Q: What surface of the target does this binder cover?

A: The target is a single-stranded DNA-binding protein from Chloroflexota. The binder lies across a set of its strands and the adjoining loops, where exposed tryptophans sit among arginines. All structures here are computed, and every verdict on binding is a prediction drawn from a modelled interface, not a measurement.

Q: Here is the target sequence: MSYQKITIVGNLGRDPEMRYTPGGQAVTNFSVASNRQYTSSTGEKVKETVWFRVSAWGRQAETVNQFLKTGSQVLVEGRLTPDKASGGPRIWTRQDGTPASSFEITAERVVFLGGRGDGSAPGGGPDNYQSAPMMDDGFEDEIPF

And here is the starting design, a 63-residue minibinder: GLAEYEARVLARRQRVAAQRAERQRLREAGASGELLAMLNFQDEADDFMDPFFDKVDAKFYLQ

Computed backbone of the complex, before any changes:
């Protein structure tokens, strides 16, 4: 048996969407953009954005769908899932015509980082994310792969 | 089934179109700098996720 794990921190690009499998298990899909900035060997500042599609399952799916929204910052820990058609990342075209790629993650753990005082409106989102235990009280380990 | 799939796709299209229209109004009102970058980021996110959400909905509700 082999092992791989990926951890990212980034922001949601738009609201999550939840759905149910034929067996009744909840899944929520969302995007996370992770940015990196560095200085190249020629002295230029370079910004790189990596788009991830994240799937969260079970109780985690319900929590993500309820509490995350466009702009929310999260930490996602999980496994990289290849595109079944290609075996690699999906290629897509940005609005300005430039190419981009995406990696897909099956989440094992999602930690909500931006829910306290960082732009959450008092009536627009739950402030109790900062007080919640991590969503790893056993449920994320129950999601089959 | 088909009705649930169509409802989800229609709702998404309506919401995204309204959000895109609002972002365009902000550009026409002179958005620049960090605000303009955020508007472009959100457009990119829509382009990235809308076709994906459609395909996932088809998989979950049509198959």
């Amino acid at each position: 048996m082999s092992y791989q794990k990926i951890t990212i921190v980034g922001n949601l690009g738009r609201d999550p969407e939840m759905r149910y499998t034929p067996g009744g298990q909840a899944v929520t899909n969302f995007s996370v953009a992770s940015n990196r900035q560095y200085t190249s060997s020629t002295g230029e500042k370079v910004k790189e954005t990596v788009w991830f599609r994240v799937s969260a399952w079970g109780r985690q799916a319900e929590t993500v769908n309820q509490f995350l929204k466009t702009g929310s910052q999260v930490l996602v820990e999980g496994r990289l899932t290849p595109d079944k058609a290609s075996g690699g990342p999906r290629i897509w075209t940005r609005q300005d015509g430039t190419p981009a790629s995406s990696f897909e993650i099956t989440a094992e753990r999602v930690v909500f980082l931006g829910g306290r005082g960082d732009g959450s409106a008092p009536g627009g989102g739950p402030d109790n994310y900062q007080s919640a235990p991590m969503m790893d009280d056993g449920f994320e380990d129950e999601i089959p792969f | 089934g088909l009705a649930e799939y169509e409802a989800r796709v229609l709702a998404r299209r309506q919401r995204v179109a309204a959000q895109r229209a609002e972002r365009q109004r902000l550009r026409e009102a002179g958005a620049s700098g960090e605000l303009l970058a955020m508007l472009n980021f959100q457009d990119e996110a829509d382009d990235f996720m809308d076709p994906f959400f459609d395909k996932v909905d088809a998989k979950f509700y049509l198959q």

How do they meet?

A: Mostly through the binder's second helix. Its F41, A45 and F48 gather around target W51, its D46 and D50 form salt bridges with target R14, and its D57 pairs with target R19. The first helix contributes arginines near target E17.

Q: Take that design as the baseline, with all mutations on the binder. Does R15→Q with F52→K damage binding?

A: It does; predicted binding suffers. In the baseline, R15 on the first helix pairs with target E17, while binder F52 rests against target N29 and R53. The variant cannot be placed reliably. Losing a salt bridge and setting a lysine beside an arginine could each hurt, but their effects are not separated. Neither mutation is kept.

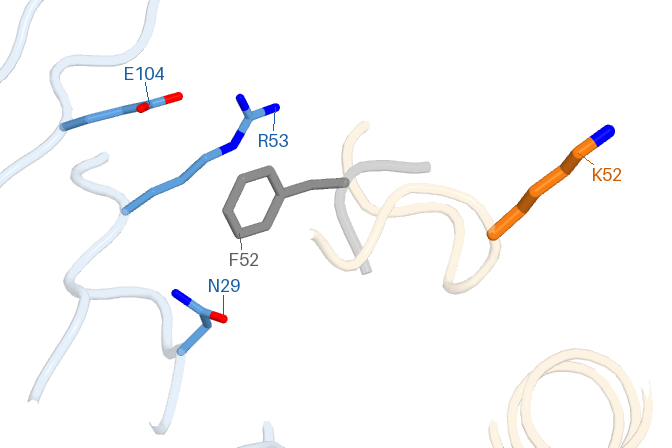
F52→K, overlaid on the earlier design's pose near target N29, R53 and E104, with the old side chain gray, the new one orange and target residues blue. Throughout, dashed lines are the polar contacts of just the one model drawn; a bond that most other predictions lack is treated as absent in the text.

Q: True or false: with F52→W and F60→I, the binder no longer binds as well as the baseline.

A: False; it is predicted to bind better. Binder W52 still meets target N29 and R53, and its larger ring also reaches V54 and F145. Near the helix end, I60 retains only target R19, giving up Y20, T21 and V27. The tryptophan's reach may outweigh that loss, though neither mutation is tested alone. Both enter the baseline.

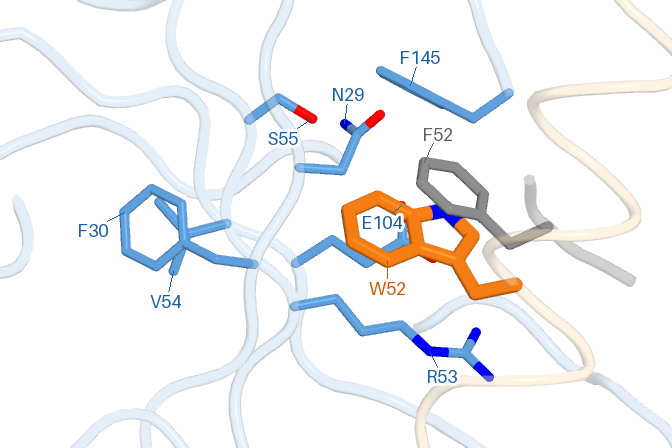
F52→W with target residues including N29, R53, V54 and F145.

Q: Evaluate F41→Y, E44→D and D50→E: better binder, worse binder, or equivalent?

A: A worse binder, by prediction. Binder Y41 stays against target G13, A33 and W51 and adds a hydrogen bond to the N11 backbone. However, the shorter D44 loses its hydrogen bond to target W51 and only grazes that residue. E50 still pairs with target R14 but approaches the negative E17. Either acid mutation could explain the decline. The baseline stands.

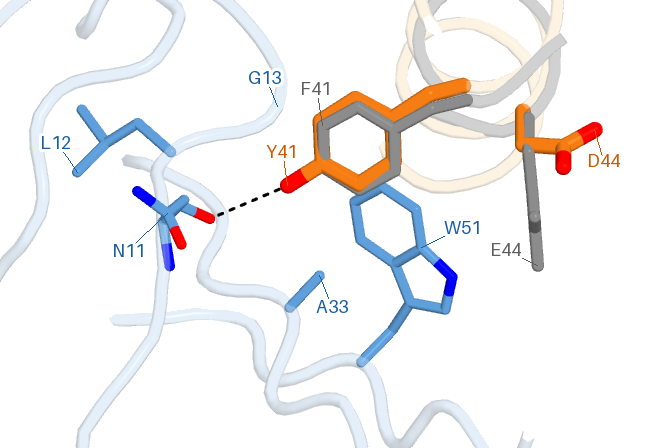
F41→Y and E44→D beside target N11, G13, A33 and W51.

Q: What's the likely effect of I60→D?

A: Likely a loss in predicted binding. The isoleucine leans on target R19; the aspartate keeps that contact, adds a salt bridge to it and touches target P22. Meanwhile, binder W52 loses target V54. An exposed ion pair may not repay the cost of pulling water from a carboxylate, especially as binder D57 already pairs with that arginine. I60 stays.

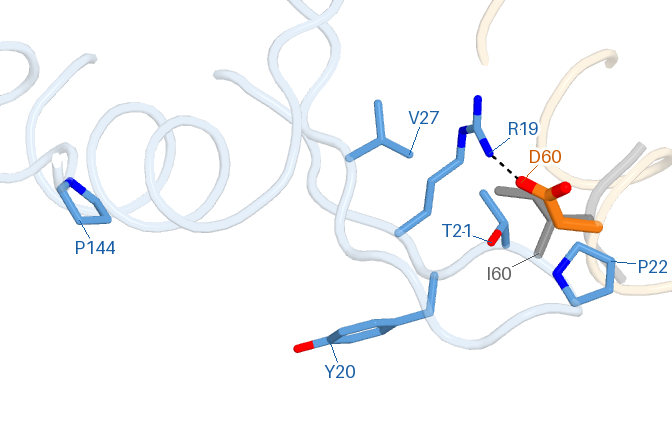
I60→D near target R19, Y20, T21 and P22.

Q: Do M49→Y, F53→S and K55→R leave binding unchanged?

A: No, computed binding drops sharply. Baseline M49 fits against target R14, F30 and S31, F53 covers target R14, E17 and N29, and K55 sits near target R90. No dependable pose emerges for the variant. Plausibly, rigid tyrosine fits poorly where methionine can bend, serine gives up packing, and arginine preserves a repulsion. None is retained.

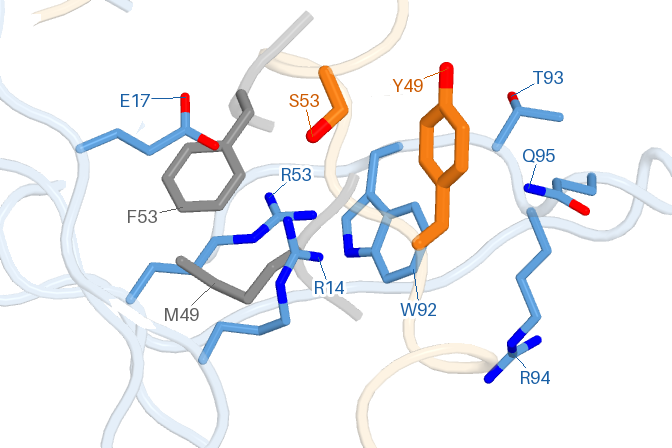
M49→Y and F53→S, overlaid on the earlier design's pose, with target R14, E17, R53 and W92.

Q: Assess whether K55→E damages binding to the target.

A: It doesn't; predicted binding improves. The lysine holds a positive charge close to target R90, whereas glutamate forms a salt bridge with it. This is the only mutation, so the gain belongs to position 55, most likely because repulsion becomes attraction. E55 joins the baseline.

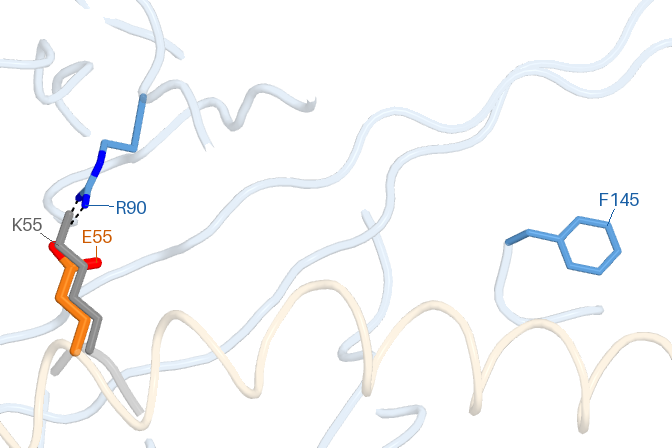
K55→E with target R90 and F145.

Q: True or false: F48→V with D57→E binds less well than the baseline.

A: True, it is expected to bind far less well. Binder F48 nestles among target S31, W51, F52, R53, W92 and S102, and its backbone hydrogen-bonds to R53. D57 pairs with target R19. The variant's placement is uncertain, but a small, branched valine probably cannot fill the ring's space. The longer acid may also contribute. Both mutations are dropped.

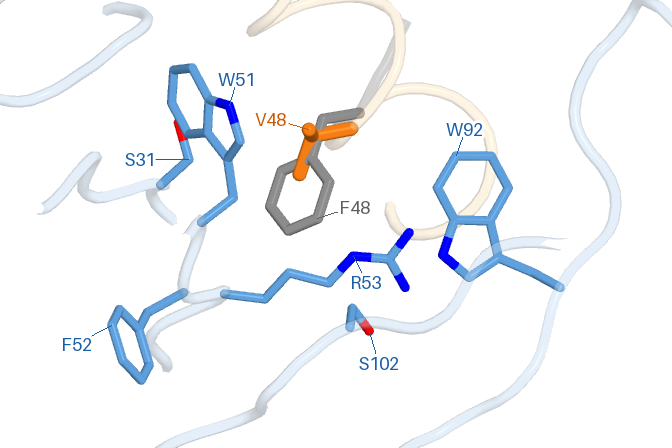
F48→V among target S31, W51, R53 and W92.

Q: Is a variant with Y5→F, Q42→M and F53→L better, worse or equivalent?

A: Better, as modelled. Position 5, on the first helix, has no consistent target contact either way. M42 settles against target T70, which glutamine only brushes. L53 keeps target E17 but gives up R14 and N29. Elsewhere, binder F41 gains target N11 and W52 gains target F30, while binder R8 and R12 lose salt bridges to target E17. Closer packing may explain the gain, but no single mutation can claim it. All three carry forward.

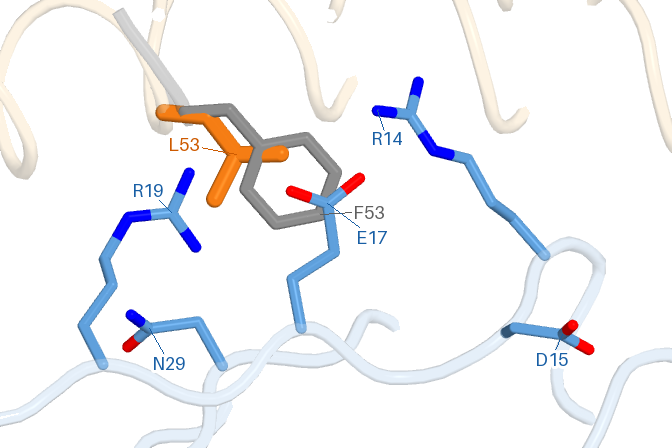
F53→L near target R14, E17, R19 and N29.

Q: What should be expected from L26→I, M38→I and D46→Q?

A: A predicted loss in binding. Position 26 makes no lasting target contact before or after. M38 skims target T70 and M134, whereas I38 meets target I143, and the binder shifts. Neutral Q46 still lies against target R14 but cannot form the aspartate's salt bridge, which is one plausible cause. The baseline is unchanged.

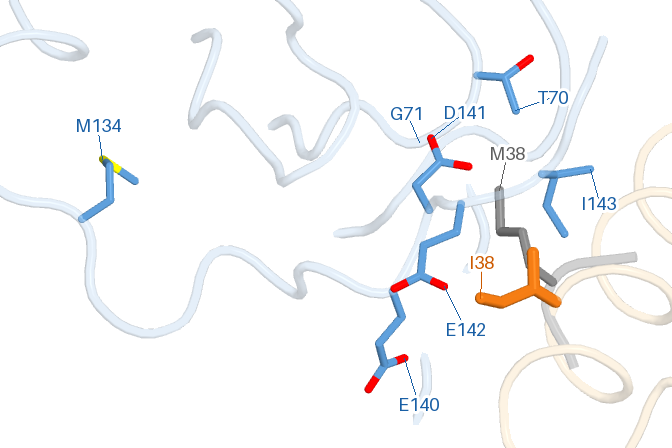
M38→I with target residues including T70, M134 and I143.

Q: Does binding stay the same with L35→F and D46→L?

A: No, it falls steeply in the prediction. Baseline L35 touches target Q130, and D46 pairs with target R14. The variant has no trustworthy pose. Leucine removes the negative charge at 46, as glutamine does, which suggests that the charge matters, although added bulk at 35 could also interfere. Neither is adopted.

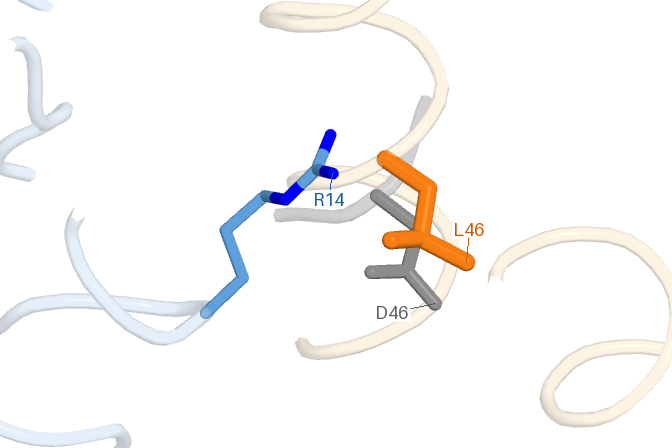
D46→L beside target R14.

Q: Assess whether F41→Y with L53→Y harms binding.

A: It does; modelled binding suffers badly. Binder F41 contacts target N11, L12, G13, A33, W51 and M134. Of these, Y41 keeps only W51, and it picks up target F145. Y53 adds hydrogen bonds to the target backbone at D15 and N29, but the binder moves, and its M42, F48 and W52 each lose a packing partner. Accommodating the new hydroxyls may cost more than those bonds return. The baseline holds.

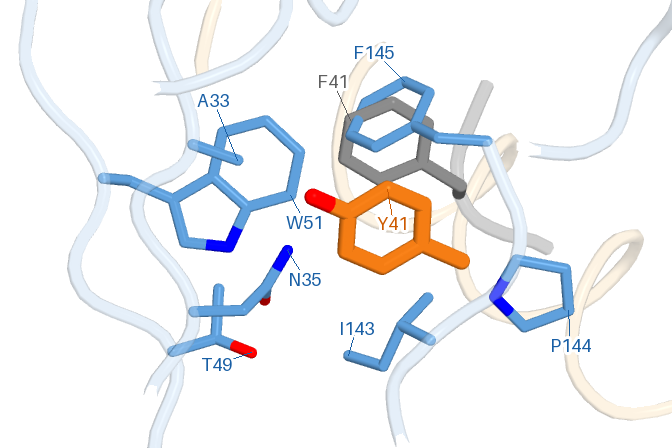
F41→Y near target A33, W51 and F145.

Q: True or false: with E55→L, binding falls short of the baseline.

A: True, and by a wide predicted margin. Leucine cannot form the salt bridge with target R90 and hardly reaches it. Binder P51 also loses target W92, and W52 loses target F30 and V54. The glutamate therefore seems both to attract the arginine and to help seat this stretch of helix. E55 remains.

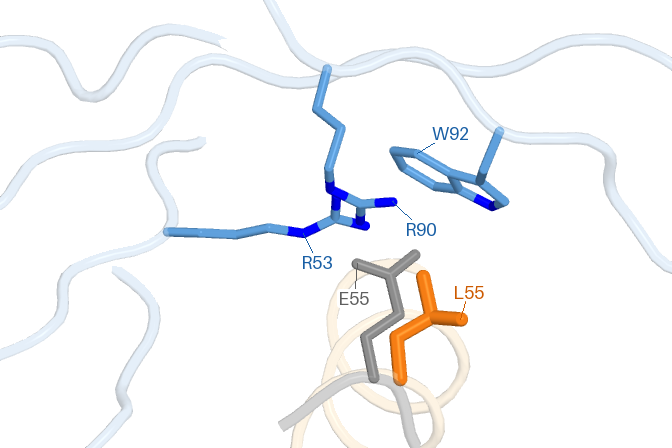
E55→L with target R53, R90 and W92.

Q: Evaluate L39→I, M42→Q and F48→M: better, worse or equivalent?

A: Predicted to be much worse. Neither residue at 39 engages the target steadily, and Q42 still touches target T70. M48 keeps most of the ring's neighbours but loses target F52 and the backbone hydrogen bond to target R53. A flexible chain may be a poor substitute for a flat ring among tryptophans, though the other mutations could share the blame. None is kept.

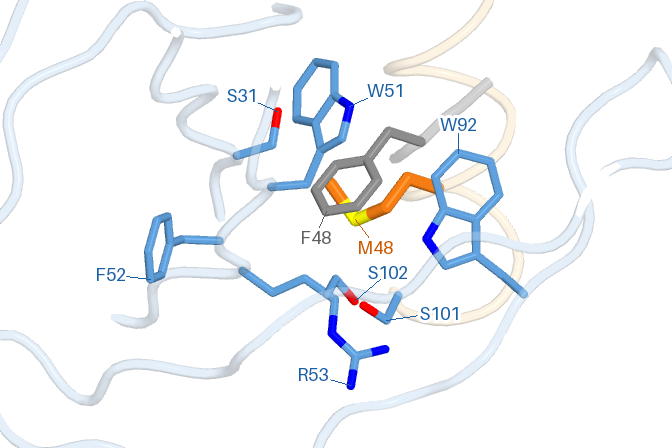
F48→M among target S31, W51, F52, R53 and W92.

Q: What's the likely effect of M38→H with W52→D?

A: A large loss in computed binding. Baseline M38 has only glancing contact with target T70 and M134, while W52 spreads over target N29, F30, R53 and V54. The variant cannot be positioned with confidence. Removing the broad ring is the likelier cause, even though it puts an acid near an arginine. The baseline stays.

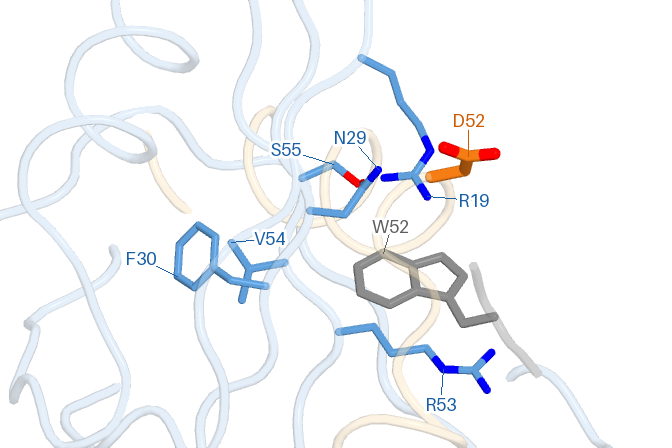
W52→D, overlaid on the earlier design's pose, with target N29, F30, R53 and V54.

Q: Do F48→K and D50→I leave binding unchanged?

A: No, predicted binding goes far down. The mutations remove the ring beside target W51 and W92 and a salt bridge to target R14, and the new contacts cannot be reliably modelled. Lysine would also bring positive charge close to target R53, so either mutation could be costly. Both are discarded.

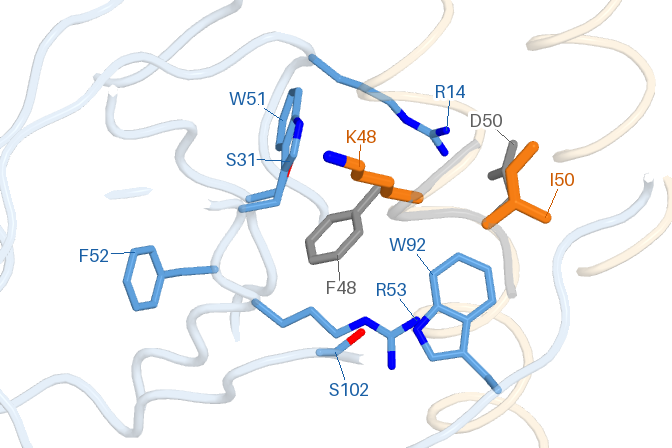
F48→K and D50→I, overlaid on the earlier design's pose, with target R14, W51, R53 and W92.

Q: Assess whether E44→W, E55→D and Y61→F damage binding.

A: They do; binding is predicted to weaken. W44 lies against target W51 as the glutamate does, D55 preserves the salt bridge to target R90, and F61 meets target R19 more fully than tyrosine. These local contacts do not explain the decline. Losses elsewhere might: binder F41, M42 and W52 part from target N11, T70 and F30, respectively. The mutations are not carried forward.

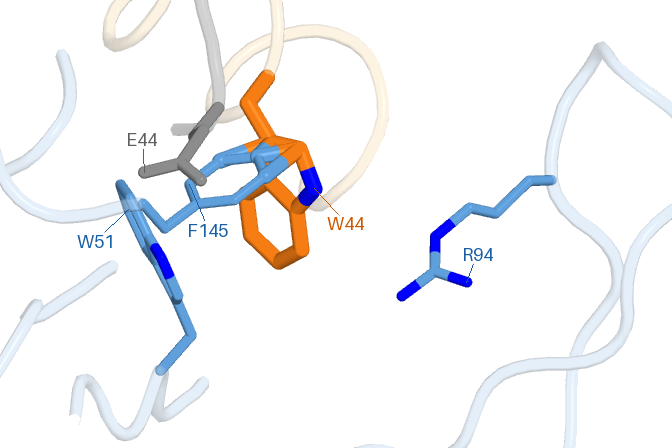
E44→W with target W51, R94 and F145.

Q: Which design ranks best overall?

A: The variant carrying Y5→F, Q42→M, F52→W, F53→L, K55→E and F60→I. It is predicted to bind far better than the start, and its interface is modelled with confidence.

Its sequence is: GLAEFEARVLARRQRVAAQRAERQRLREAGASGELLAMLNFMDEADDFMDPWLDEVDAKIYLQ

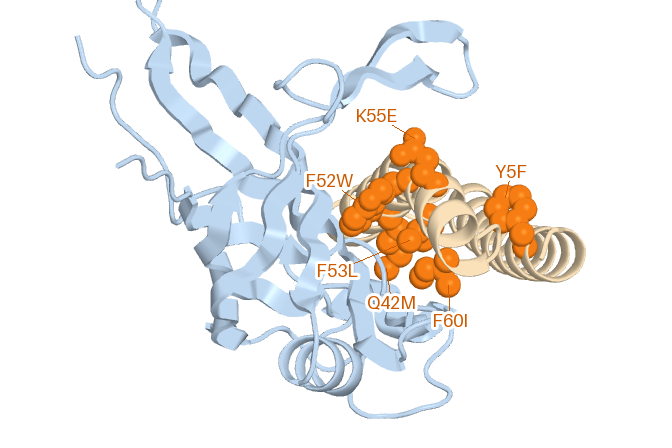
The whole final complex, with the target pale blue, the binder pale orange and side chains that differ from the start as orange spheres.

Q: What does this target want from a binder?

A: The predictions favor a helix with an aromatic centre: F41 beside target G13 and W51, F48 between target W51 and W92, and W52 over target N29 and R53. Binder M42, M49, L53 and I60 supply nonpolar packing around them. The predictions also favor acids facing the target's arginines, with D46 and D50 at R14, E55 at R90 and D57 at R19. The evidence is clearest for glutamate at 55 and for isoleucine over aspartate at 60, since the other positions change only in combination.

The predictions argue against replacing the rings at 48 and 52 with small or charged side chains, or removing the charge at 46, 50 or 55. Tyrosine at 41 appears only in lower-ranked variants. An extra hydrogen bond or salt bridge is also best avoided when it comes at the expense of packing along the helix.